# Fitting a minibinder to a greasy surface on CheW

How do you hold on to a surface made largely of leucine, isoleucine, valine and methionine, with a few acidic side chains among them? Greasy groups offer little to hydrogen-bond with and have to be matched by shape, while charged groups need water or a polar partner. That was the problem posed by our target, the putative chemotaxis protein CheW from Gammaproteobacteria.

Here is the target sequence: MSELNQLSELETEGSHLHQYLTFVLKGEHYGININSVKEIIEYSNVTGIPLMPDFVKGVLNLRGDVVPVIDLSLRFGKDATEIQHRSCIVILEVPHEDTRVTMGVVVDAVNEVLEIEPSQIEPPPTFGAKIRAQFIQGVVNVGEQFVILLHGDKVLSVEEMAAIIDNVVSE

And here is the 64-residue starting minibinder: SRRRRRRRLRKYSYPYLSVLAFFFQGYSEKRQRKILRKLAPDLDEEEFEEAWSMFREIVEKKRQ

A model of the two together, with the target as the first chain:
């Protein structure tokens, strides 16, 4: 009885911590821990915001709340996301200081939620990745696809993005 | 002048100020004001004070 309870608790903890939402940016596959994901909506009703870095796509009204929308491809230093019928906004909740804040990211498509065991995760490659290594948790093979697992809190650091916006103002 | 003022304030509306509050709510009030002034270069003094008042209300609301 006690050994089975210990194994069950370990499996439950591991299973929740090992789930990733996978998505597509410019033909490449990415994953982010599901615990950050609140919901997924179709791309619509994003209002552009003037005098912002390009990665700030705009805002949307989510049930009465104004939510910033980030172009993740531009955040990575790539070309702007081309909005198509399959484009989605992934609504995320991320830590900021002593609270959590909600923002959206635009992606080309959302795939599935995958269970990825830590033993499957390989170190990020030294070459070939066009995004900063600090954003990458690791890589995993899923069938014939490489999936790049991201540190959501680093990619979507409100503090770092605020600093970029501030630097544009400050000269 | 009244119509032109309304057009300018529409650009610096509640959605715009909400994005600024989202990113800068952790900055000091003095720093927030400097940033808002730089990001709203086409507002005159009266328009700026209206935007600043709204921005501060949004920041204070988020702290509750």
């Amino acid at each position: 009885m006690s050994e089975l309870n210990q194994l069950s608790e370990l499996e439950t903890e591991g299973s929740h911590l090992h789930q990733y939402l996978t998505f597509v940016l410019k033909g490449e596959h990415y994953g982010i821990n599901i615990n950050s994901v609140k919901e997924i909506i179709e791309y619509s009703n994003v209002t552009g915001i003037p005098l912002m870095p390009d990665f700030v796509k705009g805002v949307l009204n989510l049930r009465g709340d104004v939510v910033p929308v980030i172009d993740l491809s531009l955040r990575f230093g790539k070309d702007a996301t081309e909005i198509q019928h399959r484009s989605c906004i992934v609504i995320l909740e991320v830590p900021h200081e002593d609270t959590r804040v909600t923002m959206g990211v635009v992606v080309d498509a959302v795939n599935e939620v995958l269970e990825i065991e830590p033993s499957q995760i390989e170190p990020p490659p030294t070459f070939g990745a066009k995004i900063r290594a600090q954003f990458i948790q690791g890589v995993v093979n899923v069938g014939e696809q490489f999936v790049i697992l991201l540190h959501g809190d680093k990619v979507l650091s409100v503090e770092e993005m605020a600093a970029i916006i501030d630097n544009v103002v400050s000269e | 002048s009244r119509r032109r003022r309304r057009r300018r304030l529409r650009k610096y509306s509640y959605p715009y100020l909400s994005v600024l509050a989202f990113f800068f709510q952790g900055y000091s009030e003095k720093r927030q004001r400097k940033i808002l002034r730089k990001l709203a270069p086409d507002l005159d003094e009266e328009e700026f004070e209206e935007a600043w008042s709204m921005f501060r209300e949004i920041v204070e609301k988020k702290r509750q």

All structures and effects on binding that I describe came from a prediction model, not from laboratory tests.

At the start, the binder's second helix lay across the site. Its Y14, Y16, S18, V19 and L20 covered target loop residues I49, P50 and M52 and strand residues V59 and V66. Further along, binder F22 met the target's strands, while F23 and F24 rested against the target helix carrying M161, A162, I165 and D166. The binder's third helix reached target D166, V169 and L51.

## P15D/F22I

The first variant, P15D/F22I, scored above the starting design. Both changes were in the binder's second helix. P15 had only grazed the target, whereas D15 settled against target V59. F22 had spread over target P68, V101, T102, M103 and V158; the smaller I22 kept only P68, and binder F23 now reached M103.

Perhaps removing proline eased the helix, or the smaller side chain made room for its neighbour, but the pair shared the credit. This became the best design so far.

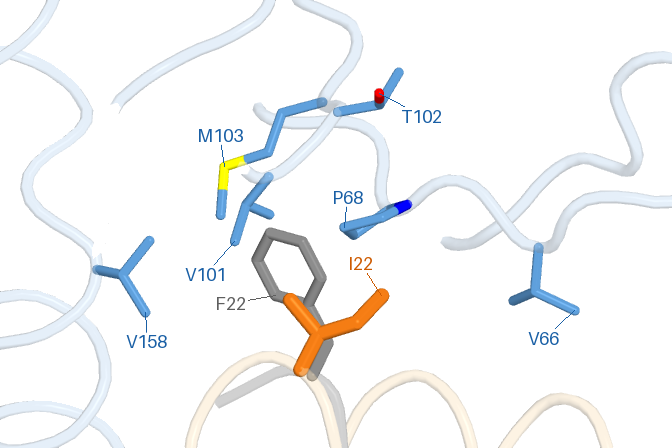
F22I near target P68, V101, M103 and V158, with the old side chain gray, the new one orange and the target's residues blue. In every panel, a dashed line is a polar contact in that particular model; the text goes by what most predictions agree on, which may be fewer bonds.

## K11M

With K11M, the design scored level with the best so far. In a binder loop, K11 had leaned on target P50, while methionine found no lasting contact. That touch apparently mattered little, and the lysine stayed.

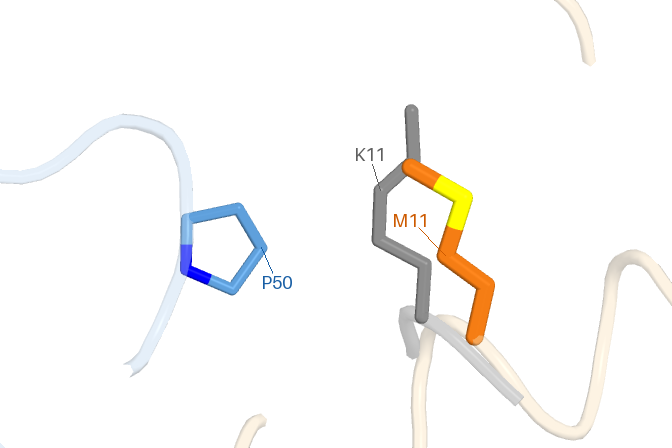
K11M beside target P50.

## F23Y

Next came F23Y, which scored below the best design so far. Tyrosine retained the phenylalanine's contacts with target M103, M161, A162 and I165 and added V158, while binder V19 traded target V59 for M52. Why would a fuller set of contacts not help? A likely answer is that the hydroxyl gave up water to enter a nonpolar pocket, with no hydrogen bond in return.

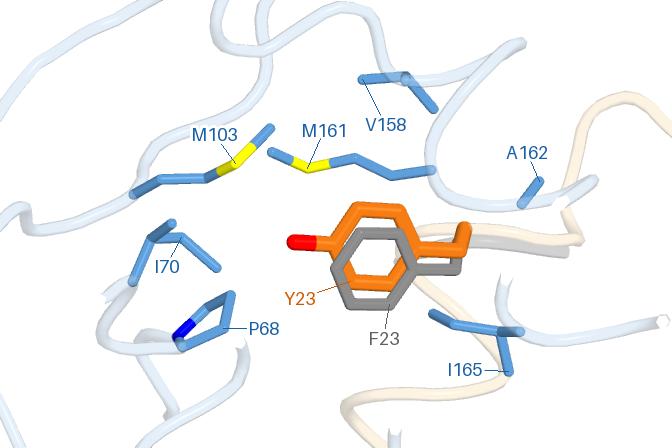
F23Y among target M103, V158, M161, A162 and I165.

## L20A/F23W

The pair L20A/F23W also scored below the best design so far. Shortening binder L20 removed its contact with target M52. Tryptophan kept the old partners of F23 and extended to target M52, P68 and I70. The larger ring may have fitted awkwardly, or the leucine may have been missed; this variant could not separate the two.

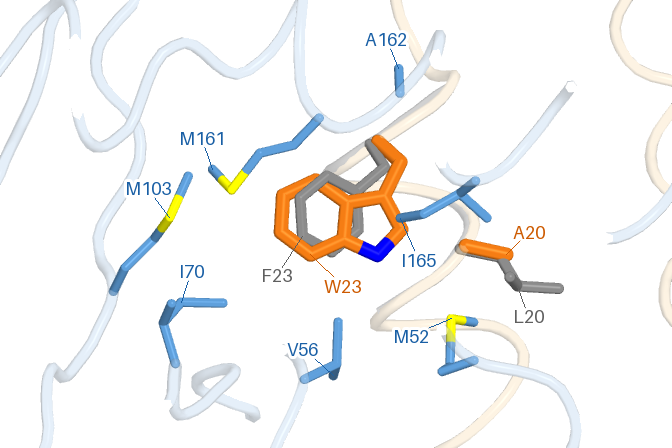
L20A/F23W with target M52, I70, M103, M161 and I165.

## D15M/F24N/K38T

Changing three positions, D15M/F24N/K38T, gave a variant that scored far below the best design so far. The model could no longer place the binder reliably. Previously, binder D15 had touched target V59, F24 had covered A162, I165 and D166, and K38 had lain against V169. Putting a small polar amide where a ring had covered the target helix was a plausible cause, though any of the three could have contributed.

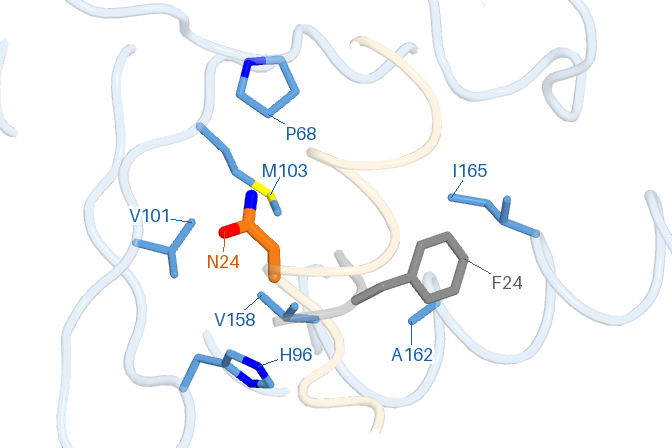
F24N near target V158, A162 and I165, with the variant laid onto the earlier design's pose.

## R31F/K38L

R31F/K38L, in the binder's third helix, scored far below the best design so far, and its position on the target was uncertain. R31 had formed a salt bridge with target D166, and K38 had touched V169. Together the changes removed two positive charges beside an acidic stretch of the target, which probably left it poorly complemented.

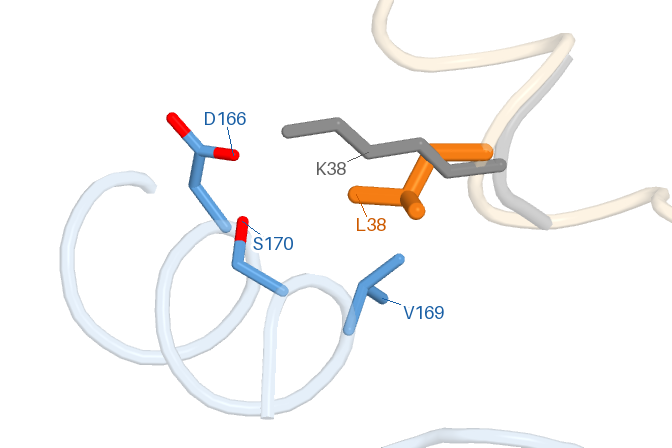
K38L near target D166, V169 and S170, with the variant laid onto the earlier design's pose.

## D15F/F23I

The variant D15F/F23I scored far below the best design so far. F15 kept target V59 and gained V66, but binder Y14 lost its own contact with V66. Meanwhile I23 held target A162 and I165 and let go of M103 and M161. It looked as though one new side chain had displaced a neighbour while the other underfilled its pocket.

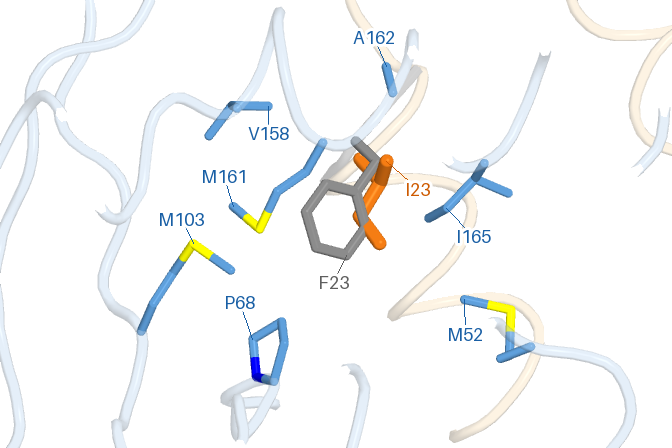
F23I near target M103, M161, A162 and I165.

## F23S/G26T

For F23S/G26T, the result was again far below the best design so far, without a trustworthy binding arrangement. Serine was much too small and polar to stand in for a ring among target M103, M161, A162 and I165. Binder G26, which had skimmed target H96 and E97, may also have given its loop a flexibility that threonine lacked.

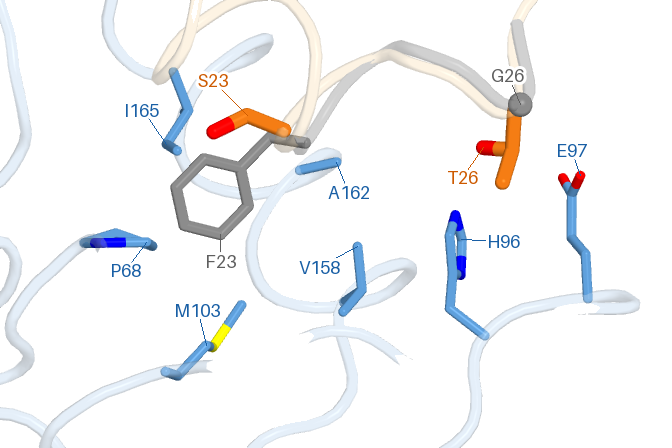
F23S/G26T near target H96, E97, M103, A162 and I165, with the variant laid onto the earlier design's pose.

## L20F/F23Y

L20F/F23Y scored far below the best design so far, and the model settled on no dependable placement. We had seen F23Y alone in this same background, with a smaller loss, so adding L20F deepened the damage. Binder L20 had rested on target M52, and a rigid ring there may have crowded the nearby tyrosine.

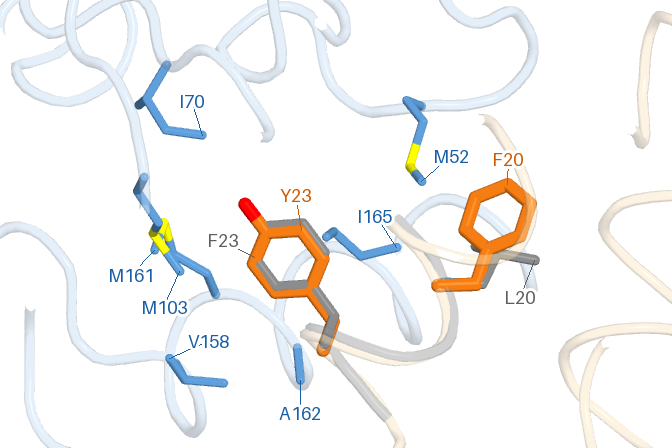
L20F/F23Y with target M52, I70, M103, M161 and I165.

## L20A/F23M/G26V

The combination L20A/F23M/G26V scored below the best design so far. Methionine reached the same target residues as F23, and V26 made firmer contact with target H96 and E97. However, A20 only brushed target M52, and binder V19 moved from target V59 to M52. A flexible chain may have filled the pocket less well than a flat ring, although the other changes clouded that inference.

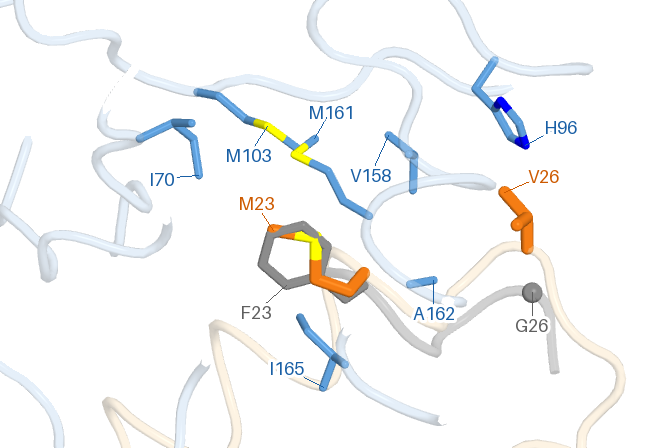
F23M/G26V near target H96, M103, M161, A162 and I165.

## G26S

On its own, G26S scored about even with the best design so far. Where the binder's glycine had hardly met the target, serine touched target E97 and hydrogen-bonded to it. Such a bond competes with water, which may explain why it earned nothing. Glycine was retained.

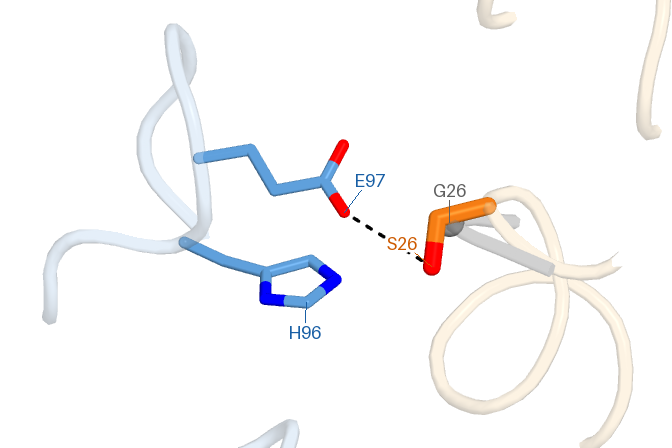
G26S beside target H96 and E97.

## K11P/Y12F/I35V

Then came K11P/Y12F/I35V, which scored above the best design so far. In the binder's loop, P11 touched target P50 as lysine had, and position 12 made no regular target contact before or after. In the third helix, V35 drew back from target D166. Elsewhere, binder D15 gained target V66.

These small shifts did not really explain the gain, though proline may have stiffened the loop. All three changes were carried forward.

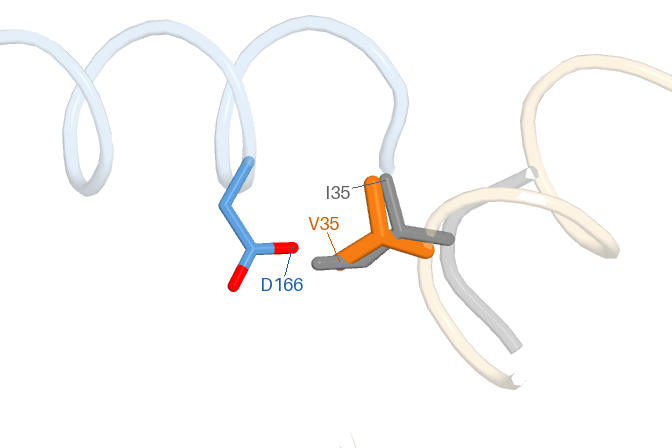
I35V beside target D166.

## V19K/F24L

V19K/F24L scored far below that new best design, and the binder's placement became unreliable. Binder V19 had nestled against target I49 and V59, an unwelcoming spot for a charged lysine. Leucine at 24 remained greasy but offered less surface to target A162 and I165. Either change, or both, could have been responsible.

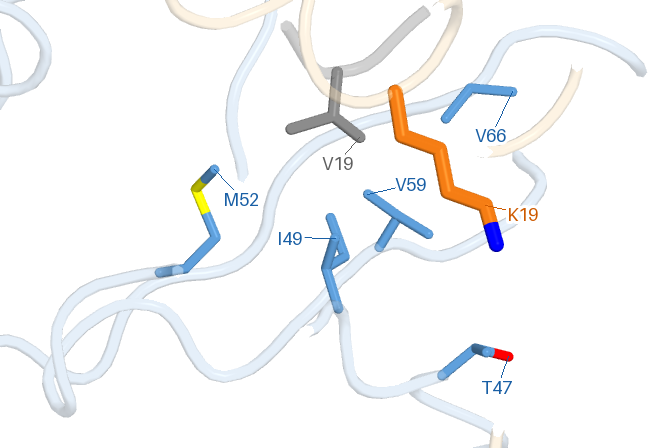
V19K among target I49, M52, V59 and V66.

## F23I

Tested alone, F23I scored below the best design so far. Isoleucine kept target M161, A162 and I165 but fell short of M103. Other contacts rearranged too: binder Y16 exchanged target P50 for M52, and F24 lost target D166, among other shifts. Being hydrophobic was apparently not enough here; the pocket seemed to need the ring's reach and shape.

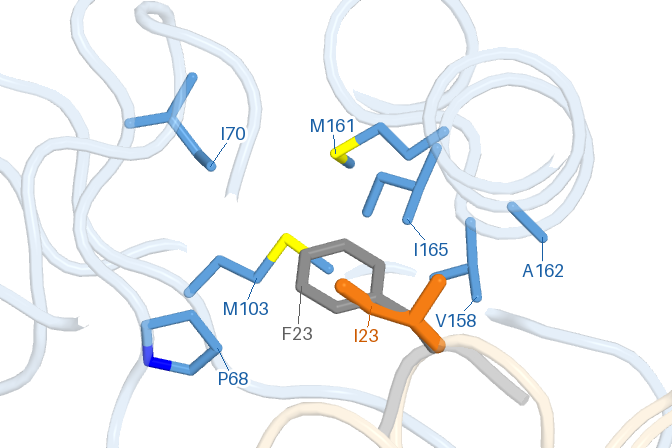
F23I among target P68, M103, M161, A162 and I165.

## L39F

The single change L39F scored above the best design so far. From the binder's third helix, leucine had touched target L51 and V169. Phenylalanine kept both and also reached I165, plausibly filling spare nonpolar space between the target's loop and helix. The gain came even though binder D15 lost target V66 and L20 lost target M52. F39 was carried forward.

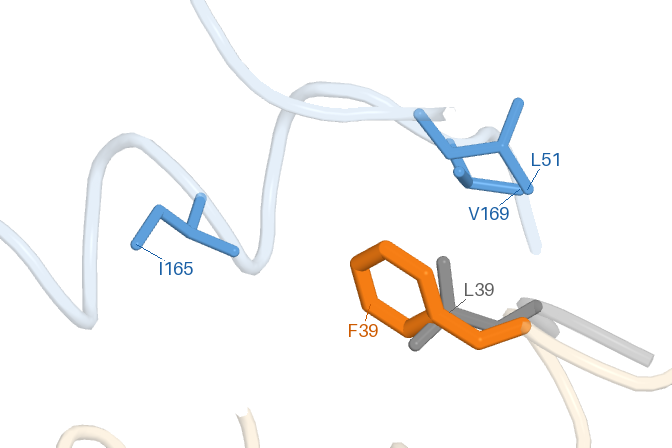
L39F among target L51, I165 and V169.

## Y16W

Y16W scored on a par with the best design so far. Binder Y16 had covered target I49, P50 and M52 and hydrogen-bonded to the backbone of P50. Tryptophan kept only the nonpolar contact with P50. New contacts elsewhere may have compensated, including binder V19 with target M52 and a salt bridge from binder R63 to target D98. Tyrosine stayed.

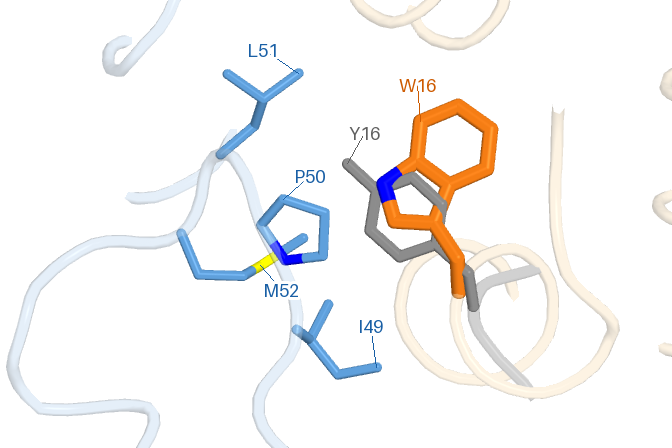
Y16W beside target I49, P50, L51 and M52.

## What this target wants

The best design overall carried K11P/Y12F/P15D/F22I/I35V/L39F. It scored far above the start, with a confidently predicted interface.

Here is its sequence: SRRRRRRRLRPFSYDYLSVLAIFFQGYSEKRQRKVLRKFAPDLDEEEFEEAWSMFREIVEKKRQ

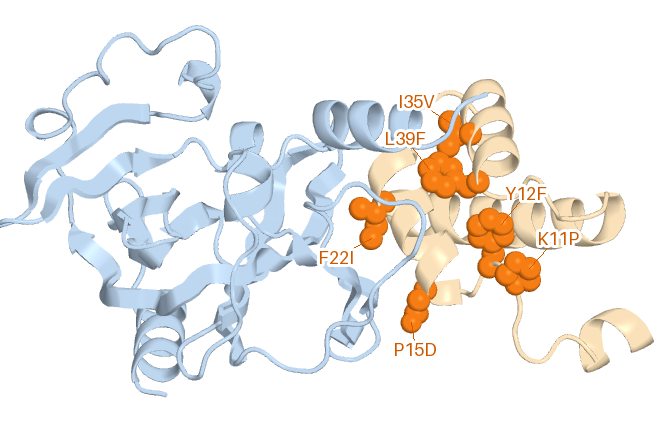
The whole final complex, with the target pale blue, the binder pale orange and the side chains that differ from the start as orange spheres.

So what did the predictions favor? Most clearly, they favored phenylalanine at binder position 23, against target P68, M103, M161, A162 and I165. Every variant that replaced it scored lower, including tyrosine and isoleucine tested alone. They also favored phenylalanine at 39, bridging target L51, I165 and V169, and, on evidence from combined changes, keeping F24 on the target helix.

Around those rings, the favored design had compact nonpolar side chains: V19 against target I49 and V59, and I22 against P68. Binder Y14 and S18 covered target V66, and position 16 accepted either tyrosine or tryptophan beside P50. At the acidic edge, the predictions favored polar and positive partners, with binder Y27 hydrogen-bonding to target D166 and K38 forming a salt bridge to it.

The predictions argued against a hydroxyl or a smaller side chain at 23 and, less cleanly, against a ring at 20, a charge at 19, or stripping the positive charges from 31 and 38 together. Extra contacts alone were no promise of tighter predicted binding; the gain that could be traced to one change came from extending a nonpolar side chain onto nonpolar target surface.